The target is NADPH-dependent 7-cyano-7-deazaguanine reductase from Chlorobium luteolum.

Target sequence: MKQEILEVFDNTYPDRDYTIEIVNPEFTSVCPKTGLPDFGTITVSYIPDKTCIELKSLKYYFLEFRNAGIFYENVTNRILDDLVAVSSPRSMTVRTEWKARGGITETVTVSHNASA

Starting nanobody, numbered sequentially: QVQLQESGGGLVQAGGSLRLSCAASGRTDDIYNEGWYRQAPGKEREFVATITYGSYTIYADSVKGRFTISRDNAKNTVYLQMNSLKPEDTAVYYCAALKRTSVRFNIYKAESYNYWGQGTQVTVSS

Structure prediction before any mutation:
């Protein structure tokens, strides 16, 4: 459902590798145990192949999680899977950084590399 | 210019299986996604499954675990293996292909698909 909003556009420079880094410092979801909001920063870093991720659709894709009860680890993996499926990148890393209560913070990093 | 030819539809009892095939011919080298949509009588056409040129597969929630999309590049053919069929799966199944444009597109939306087959009927009896 959330991933159905995603759009891509043509990469007009496919003959060189270049890195696109996208930072959303205002990501929010809901803790599945407490129902309270979780706040995070998401960094997507990828080398495009044939297409690039369209940023306006990606903004709304992230907003679809604002009421989703999902653990940090699961949302990070879900975002990687959804973005890889629509864009088929040469490589992609998704990193999320979370403000946890009680002085503990968590960062989750997941990566994908296309098969050669 | 791509031509798509579906085959493998038919009548099957609930719980049964069918395999649909979609053979592509013509200028197939720039196909970004190939997939299946279906339309039941009186309903809008709906997404079933798609496979990207990178071989990533995507399924509608209603068919996950029951349907499998695959591709044979040597034959330019995409398959939809449909298992555990239900009467609700009764529809005309359309093969579709998306070629990239410079304009943005959405691989989940039928409007993004430039080429369509004529459809094959799948009927699941209870």
């Amino acid at each position: 459902m959330k991933q159905e909003i995603l759009e891509v556009f043509d990469n007009t420079y496919p003959d060189r590798d270049y890195t696109i880094e996208i930072v959303n410092p205002e990501f929010t979801s809901v803790c599945p145990k407490t129902g309270l909001p979780d706040f995070g920063t998401i960094t997507v870093s990828y080398i495009p192949d044939k297409t690039c991720i369209e940023l306006k659709s990606l903004k709304y894709y992230f907003l679809e999680f604002r009421n989703a009860g999902i653990f940090y680890e699961n949302v990070t993996n879900r975002i990687l899977d959804d973005l890889v499926a629509v864009s088929s990148p040469r490589s992609m890393t998704v990193r999320t950084e979370w403000k946890a209560r009680g002085g503990i913070t968590e960062t989750v990093t997941v990566s994908h590399n296309a098969s050669a | 210019q791509v031509q798509l030819q579906e085959s493998g539809g038919g009548l099957v009892q609930a719980g049964g299986s069918l395999r649909l095939s979609c053979a592509a011919s013509g200028r197939t080298d720039d196909i970004y996604n190939e997939g299946w949509y279906r339309q039941a009588p009186g309903k809008e056409r709906e997404f079933v499954a798609t496979i990207t040129y990178g071989s990533y597969t995507i399924y509608a929630d209603s068919v996950k675990g029951r349907f499998t999309i695959s591709r044979d590049n040597a034959k330019n053919t995409v398959y939809l293996q449909m298992n555990s069929l239900k009467p609700e799966d009764t529809a005309v199944y359309y093969c579709a292909a998306l070629k990239r444009t410079s304009v943005r597109f959405n691989i989940y939306k039928a409007e993004s698909y430039n080429y369509w087959g004529q459809g094959t009927q799948v009927t699941v009896s209870s």

Every structure and outcome here was predicted computationally, and none was measured.

## Trial 1: R100Y

R100Y, in CDR3, underperformed the starting design in silico. Arg100 had formed a salt bridge with target Asp10, despite lying near the target's positive Lys50. Tyrosine hydrogen-bonded to both, but that apparently did not make up for the lost charge pair.

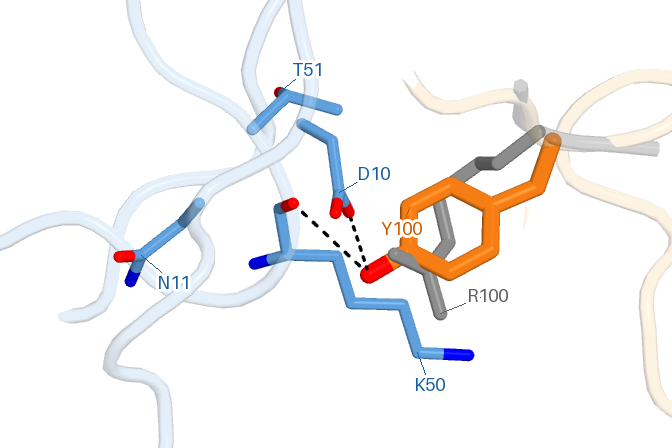
R100Y, with the old side chain gray, the new one orange, and target Asp10, Lys50 and Thr51 blue. Throughout, dashed lines are the polar contacts of just the one model drawn; the text goes by what most predictions agree on, which may be fewer bonds.

## Trial 2: T52Y

With T52Y in CDR2, the nanobody was far less likely to bind, by the model. Thr52 had only grazed target Ala85 and Ser88, and the variant could not be placed reliably. There may be no room for a ring here.

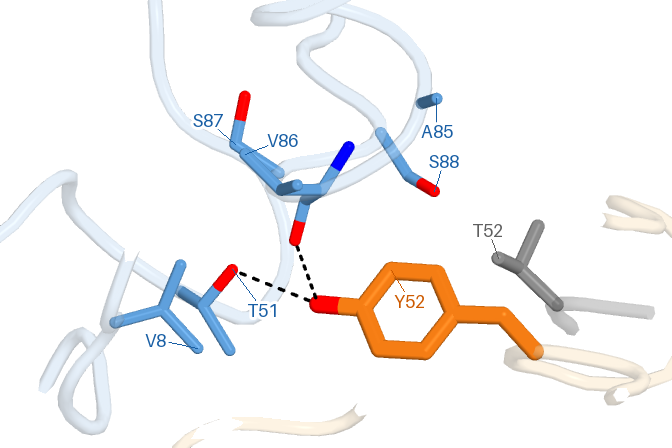
T52Y beside target Ala85, Val86 and Ser88.

## Trial 3: T52N+N106S+Y108F

T52N+N106S+Y108F performed much like the parent in silico and was not kept. Asn52 stayed peripheral. In CDR3, Ser106 lost asparagine's hydrogen bonds to the target backbone at Glu4 and Leu6, while Phe108 added packing against target Val86. Loss and gain may have cancelled.

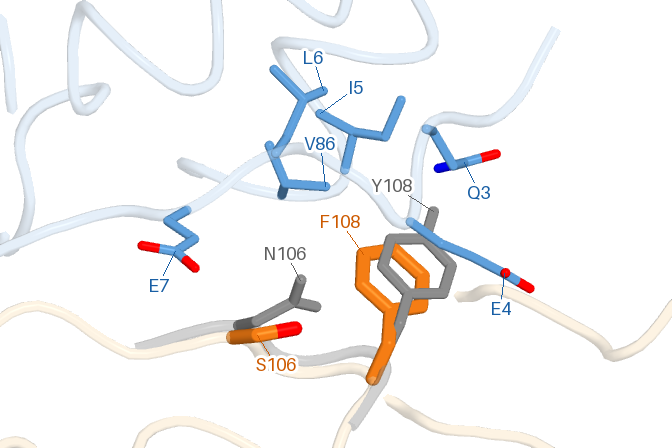
Y108F and N106S with target Gln3, Glu4, Leu6 and Val86.

## Trial 4: G54N+Y56T

The CDR2 pair G54N+Y56T left predicted binding about level, so the parent stayed. Asn54 remained marginal, and Thr56 gave up tyrosine's contacts with target Val84, Ala85, Ser88 and His112. A new salt bridge from binder Asp30 to target Lys50 may have compensated.

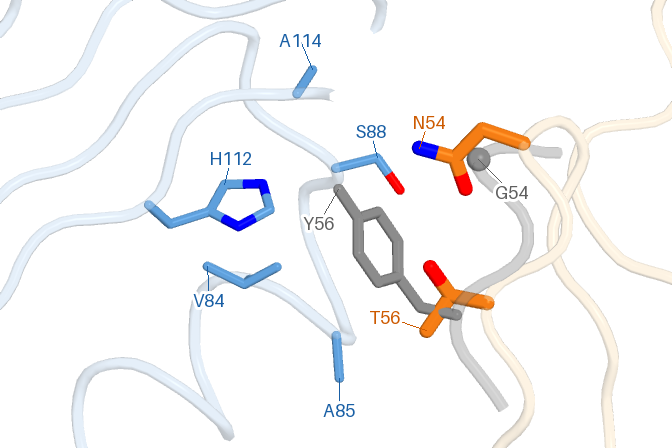
Y56T and G54N near target Val84, Ala85, Ser88 and His112.

## Trial 5: G54K+Y108F

G54K+Y108F outperformed the starting design in silico and became the parent. Lys54 rested against target Ser88, which glycine had hardly reached. Phe108 kept tyrosine's packing against target Gln3 and Glu4 and added Met1 and Val86, plausible partners for a less polar ring. Neither substitution was tested alone.

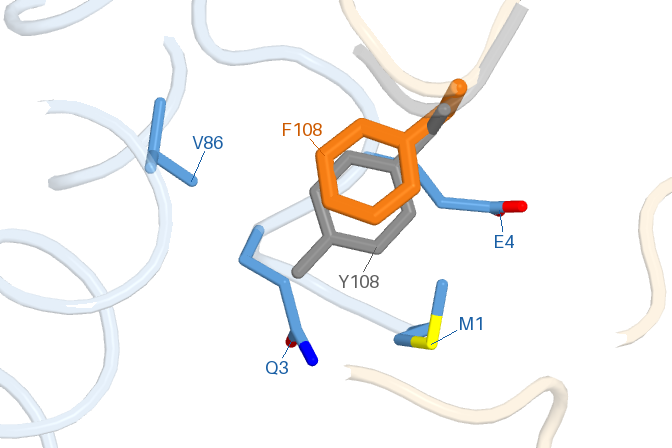
Y108F among target Met1, Gln3, Glu4 and Val86.

## Trial 6: V103L

V103L, in CDR3, underperformed by a wide margin in silico. Val103 had only brushed target Val8 and Phe9, yet leucine left the model without a dependable complex. Those faint contacts do not explain so large a drop.

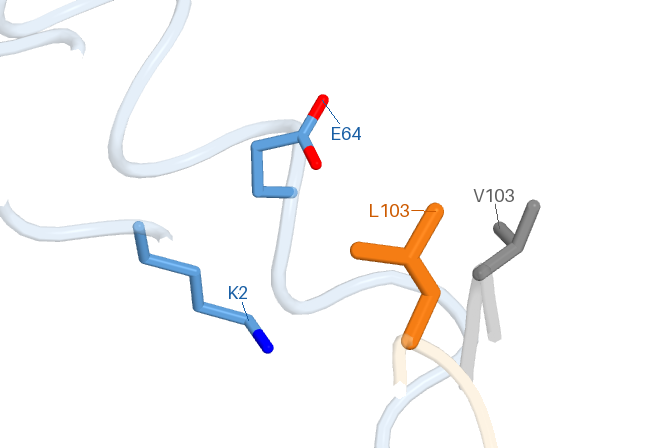
V103L, with the old binder laid onto the new pose and target Lys2 and Glu64 drawn.

## Trial 7: V103G+R104S+F108N

By the model, V103G+R104S+F108N was about as likely to bind as the parent, which was retained. Gly103 stayed at the margin, and Ser104 replaced a salt bridge to target Glu7 with a hydrogen bond. Asn108 traded much of the ring's packing for a hydrogen bond to the backbone of target Gln3, so polar contacts may have covered the losses.

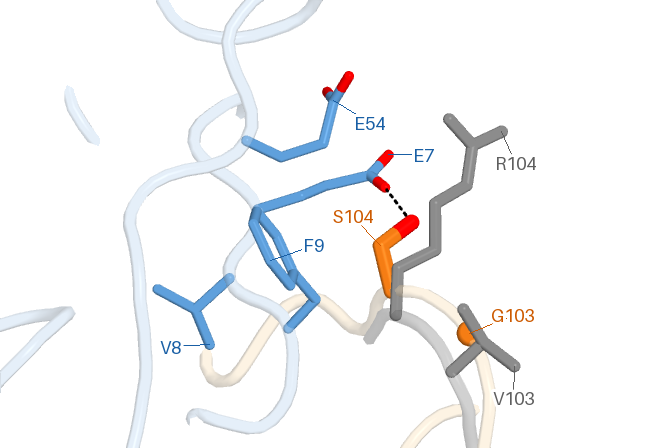
R104S and V103G alongside target Glu7, Val8, Phe9 and Glu54.

## Trial 8: Y32N

The CDR1 substitution Y32N made binding less likely, by the model. Tyr32 had packed against target Thr51 and hydrogen-bonded to it and to the backbone of Val86. Asparagine, probably too short to span that gap, lost these bonds, and binder Arg100 also lost its salt bridge to target Asp10.

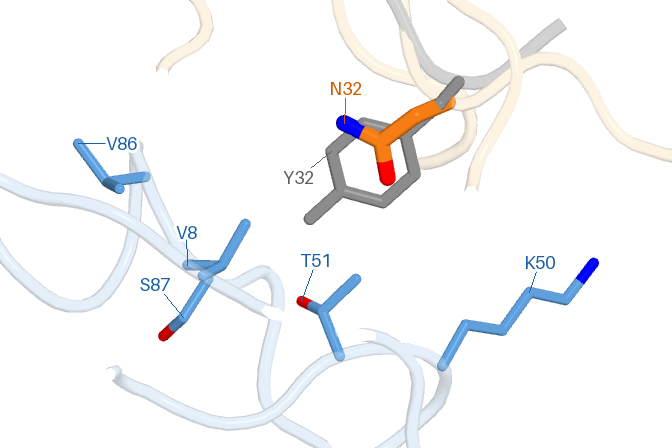
Y32N with target Lys50, Thr51 and Val86.

## Trial 9: S102R+R104N+F105H

In silico, the CDR3 set S102R+R104N+F105H underperformed the parent. Arg102 found no stable partner, and Asn104 lacked the salt bridge to target Glu7. His105 kept the backbone pairing with target Val8 but not phenylalanine's packing against Thr51, while binder Tyr32 lost its original hydrogen bonds. No single substitution could be blamed.

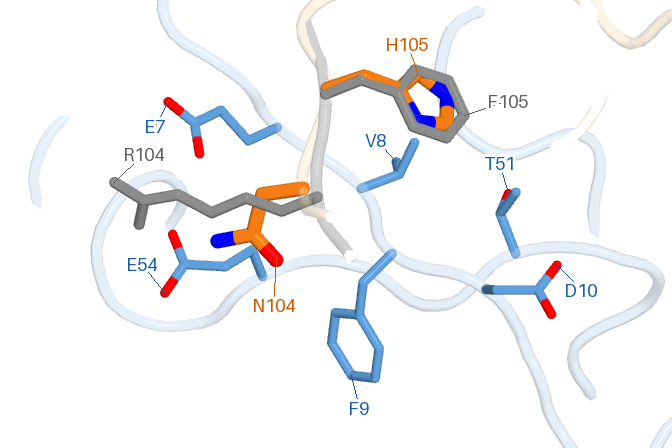
F105H and R104N near target Glu7, Val8, Thr51 and Glu54.

## Trial 10: R104S

R104S alone made little difference in silico and was set aside. Serine again hydrogen-bonded to target Glu7 in place of arginine's salt bridge, and still lay against target Glu54. A positive charge therefore seemed dispensable here, despite the acidic neighbors.

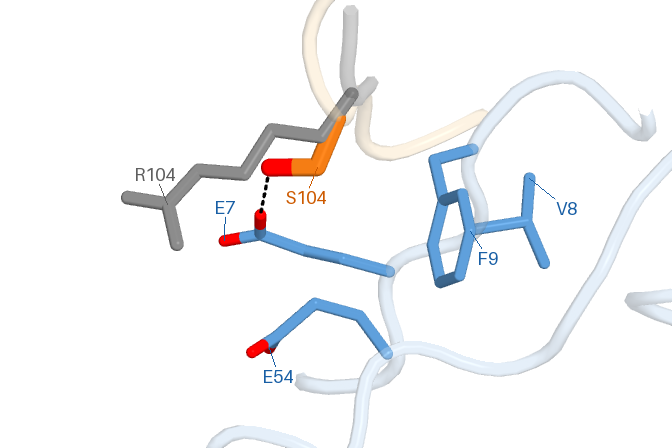
R104S beside target Glu7 and Glu54.

## Trial 11: Y32S+Y53N+S102R

Y32S+Y53N+S102R, spanning all three CDRs, was much less likely to bind, by the model. No trustworthy arrangement emerged. Tyr32 had hydrogen-bonded to target Thr51 and Val86, while Tyr53 had bonded to target Asp49 and covered Lys50 and Ser88. Removing both rings was a plausible cause, though Arg102 may have contributed.

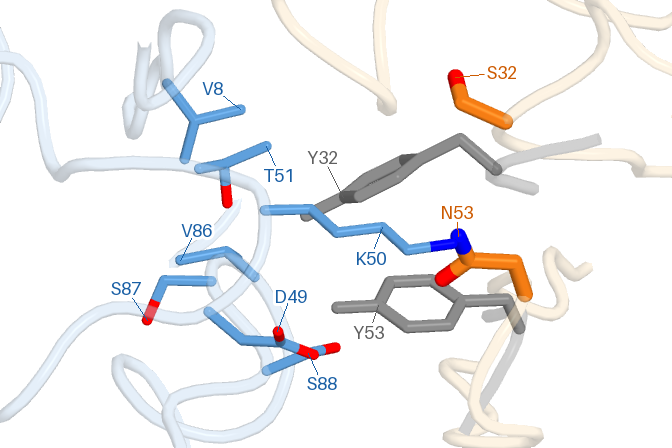
Y32S and Y53N with target Asp49, Lys50, Thr51, Val86 and Ser88.

## Trial 12: R104P

R104P outperformed the parent in silico and was carried forward. Proline gave up the salt bridge but still packed against target Glu7 and Glu54, and binder Thr101 gained a backbone-to-backbone hydrogen bond with target Asp10. Since serine had been neutral, the benefit may have come from proline restraining CDR3 in a suitable shape.

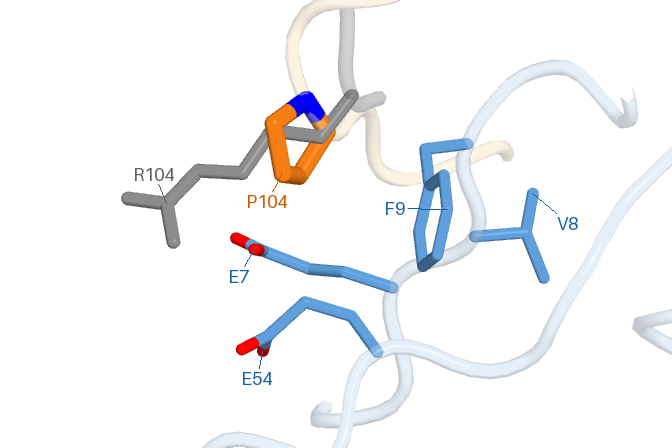
R104P beside target Glu7, Val8, Phe9 and Glu54.

## Trial 13: E34I+S102G+V103E

The model rated E34I+S102G+V103E on a par with the parent, and it was not adopted. Binder position 34, in CDR1, made no lasting contact either way, and positions 102 and 103 still only skimmed the target strand from Val8 to Asp10. Tolerance of Glu103 suggested that size alone did not explain the leucine result.

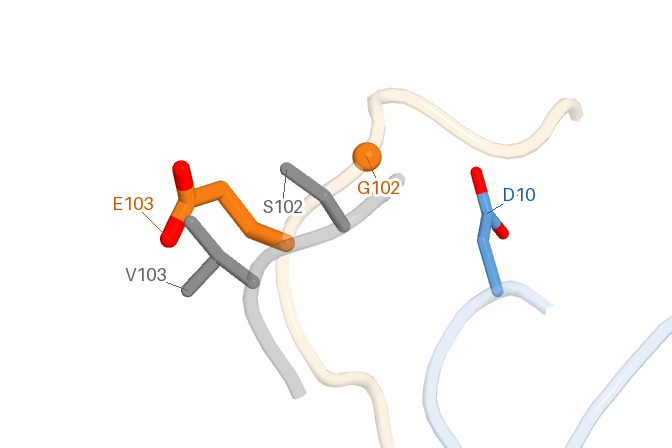
S102G and V103E with target Asp10.

## Trial 14: Y53D+K54Q+S102Y

Y53D+K54Q+S102Y underperformed severely in silico, and its placement was uncertain. Tyr53 had lain against target Asp49, Lys50 and Ser88, with binder Lys54 also meeting Ser88. Aspartate removed the ring and may have repelled Asp49, but its effect could not be separated from the other substitutions.

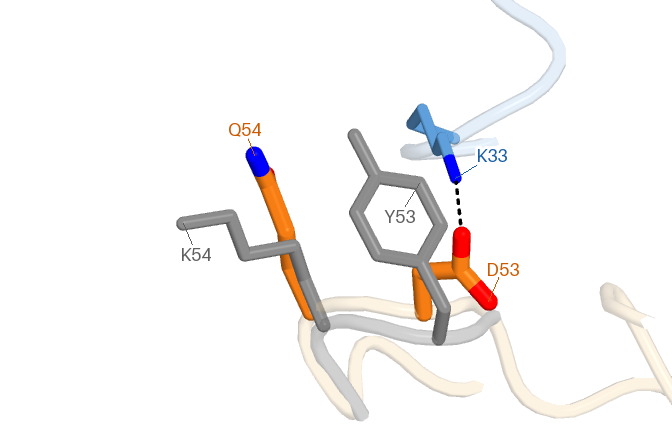
Y53D and K54Q, with the old binder laid onto the new pose and target Lys33 drawn.

## Trial 15: T52S+V103G+I107V

T52S+V103G+I107V was more likely to bind, by the model, and became the parent. Ser52 kept the hydrogen bond that threonine by then made to target Ser88, Gly103 stayed peripheral, and Val107 largely withdrew from target Val86. Binder Lys54 gained a salt bridge to target Asp49, and binder Ile58 reached target Gln3. The smaller side chains may together have let CDR2 settle closer, at the cost of some CDR3 contacts.

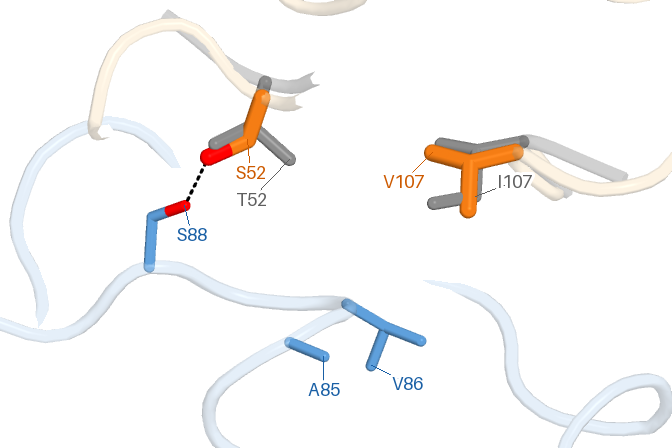
T52S and I107V near target Ala85, Val86 and Ser88.

## Trial 16: R100W+F108N

With R100W+F108N, the design underperformed in silico, and the parent stood. Trp100 reduced the salt bridge with target Asp10 to a hydrogen bond and packing. Asn108 bonded to the backbone of target Gln3 but lost the ring's contact with Met1. Asn108 had been tolerated in trial 7 and losing Arg100 had hurt in trial 1, making tryptophan the likelier cause.

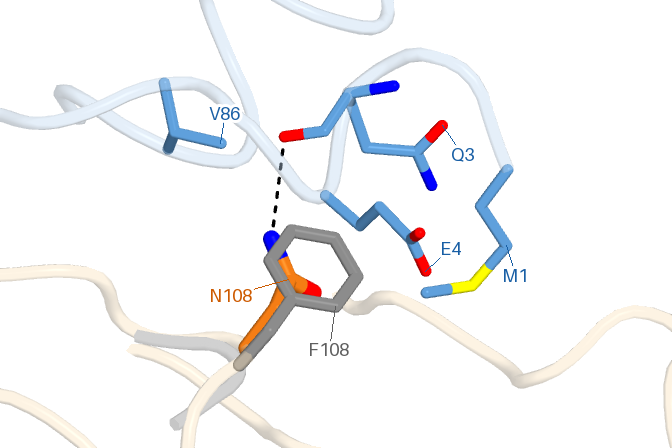
F108N among target Met1, Gln3, Glu4 and Val86.

## What the predictions favor

The best design came from trial 15 and carried T52S+G54K+V103G+R104P+I107V+Y108F. It far outperformed the start in silico, with a confidently modelled interface.

Final sequence: QVQLQESGGGLVQAGGSLRLSCAASGRTDDIYNEGWYRQAPGKEREFVATISYKSYTIYADSVKGRFTISRDNAKNTVYLQMNSLKPEDTAVYYCAALKRTSGPFNVFKAESYNYWGQGTQVTVSS

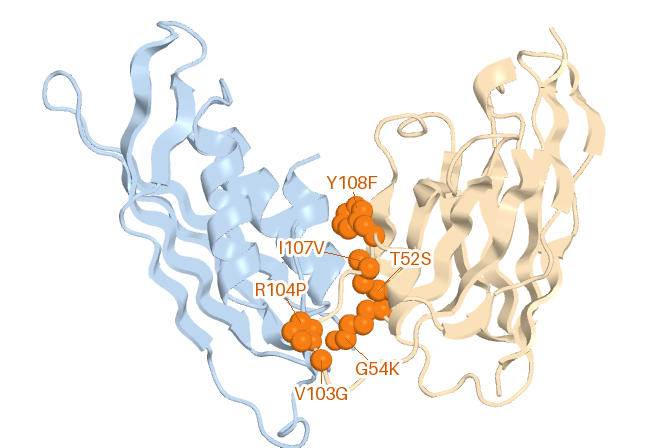
The final complex, with the target pale blue, the binder pale orange and side chains changed from the start as orange spheres.

The predictions favor a binder with tyrosine at 32, spanning target Thr51 and Val86, and arginine at 100, pairing with target Asp10. They also support Tyr53 against target Asp49 and Lys50, and Phe105 against target Val8 and Thr51, although these were changed only in combinations. At binder position 104, proline is preferred and a positive charge appears unnecessary.

On the weaker evidence of grouped substitutions, they favor a small polar residue at 52, lysine at 54 near target Asp49, and phenylalanine at 108 against the target's N-terminus. The changes to avoid are a bulky ring at 52, an aromatic in place of Arg100, leucine at 103, and short polar replacements for Tyr32 or, probably, Tyr53.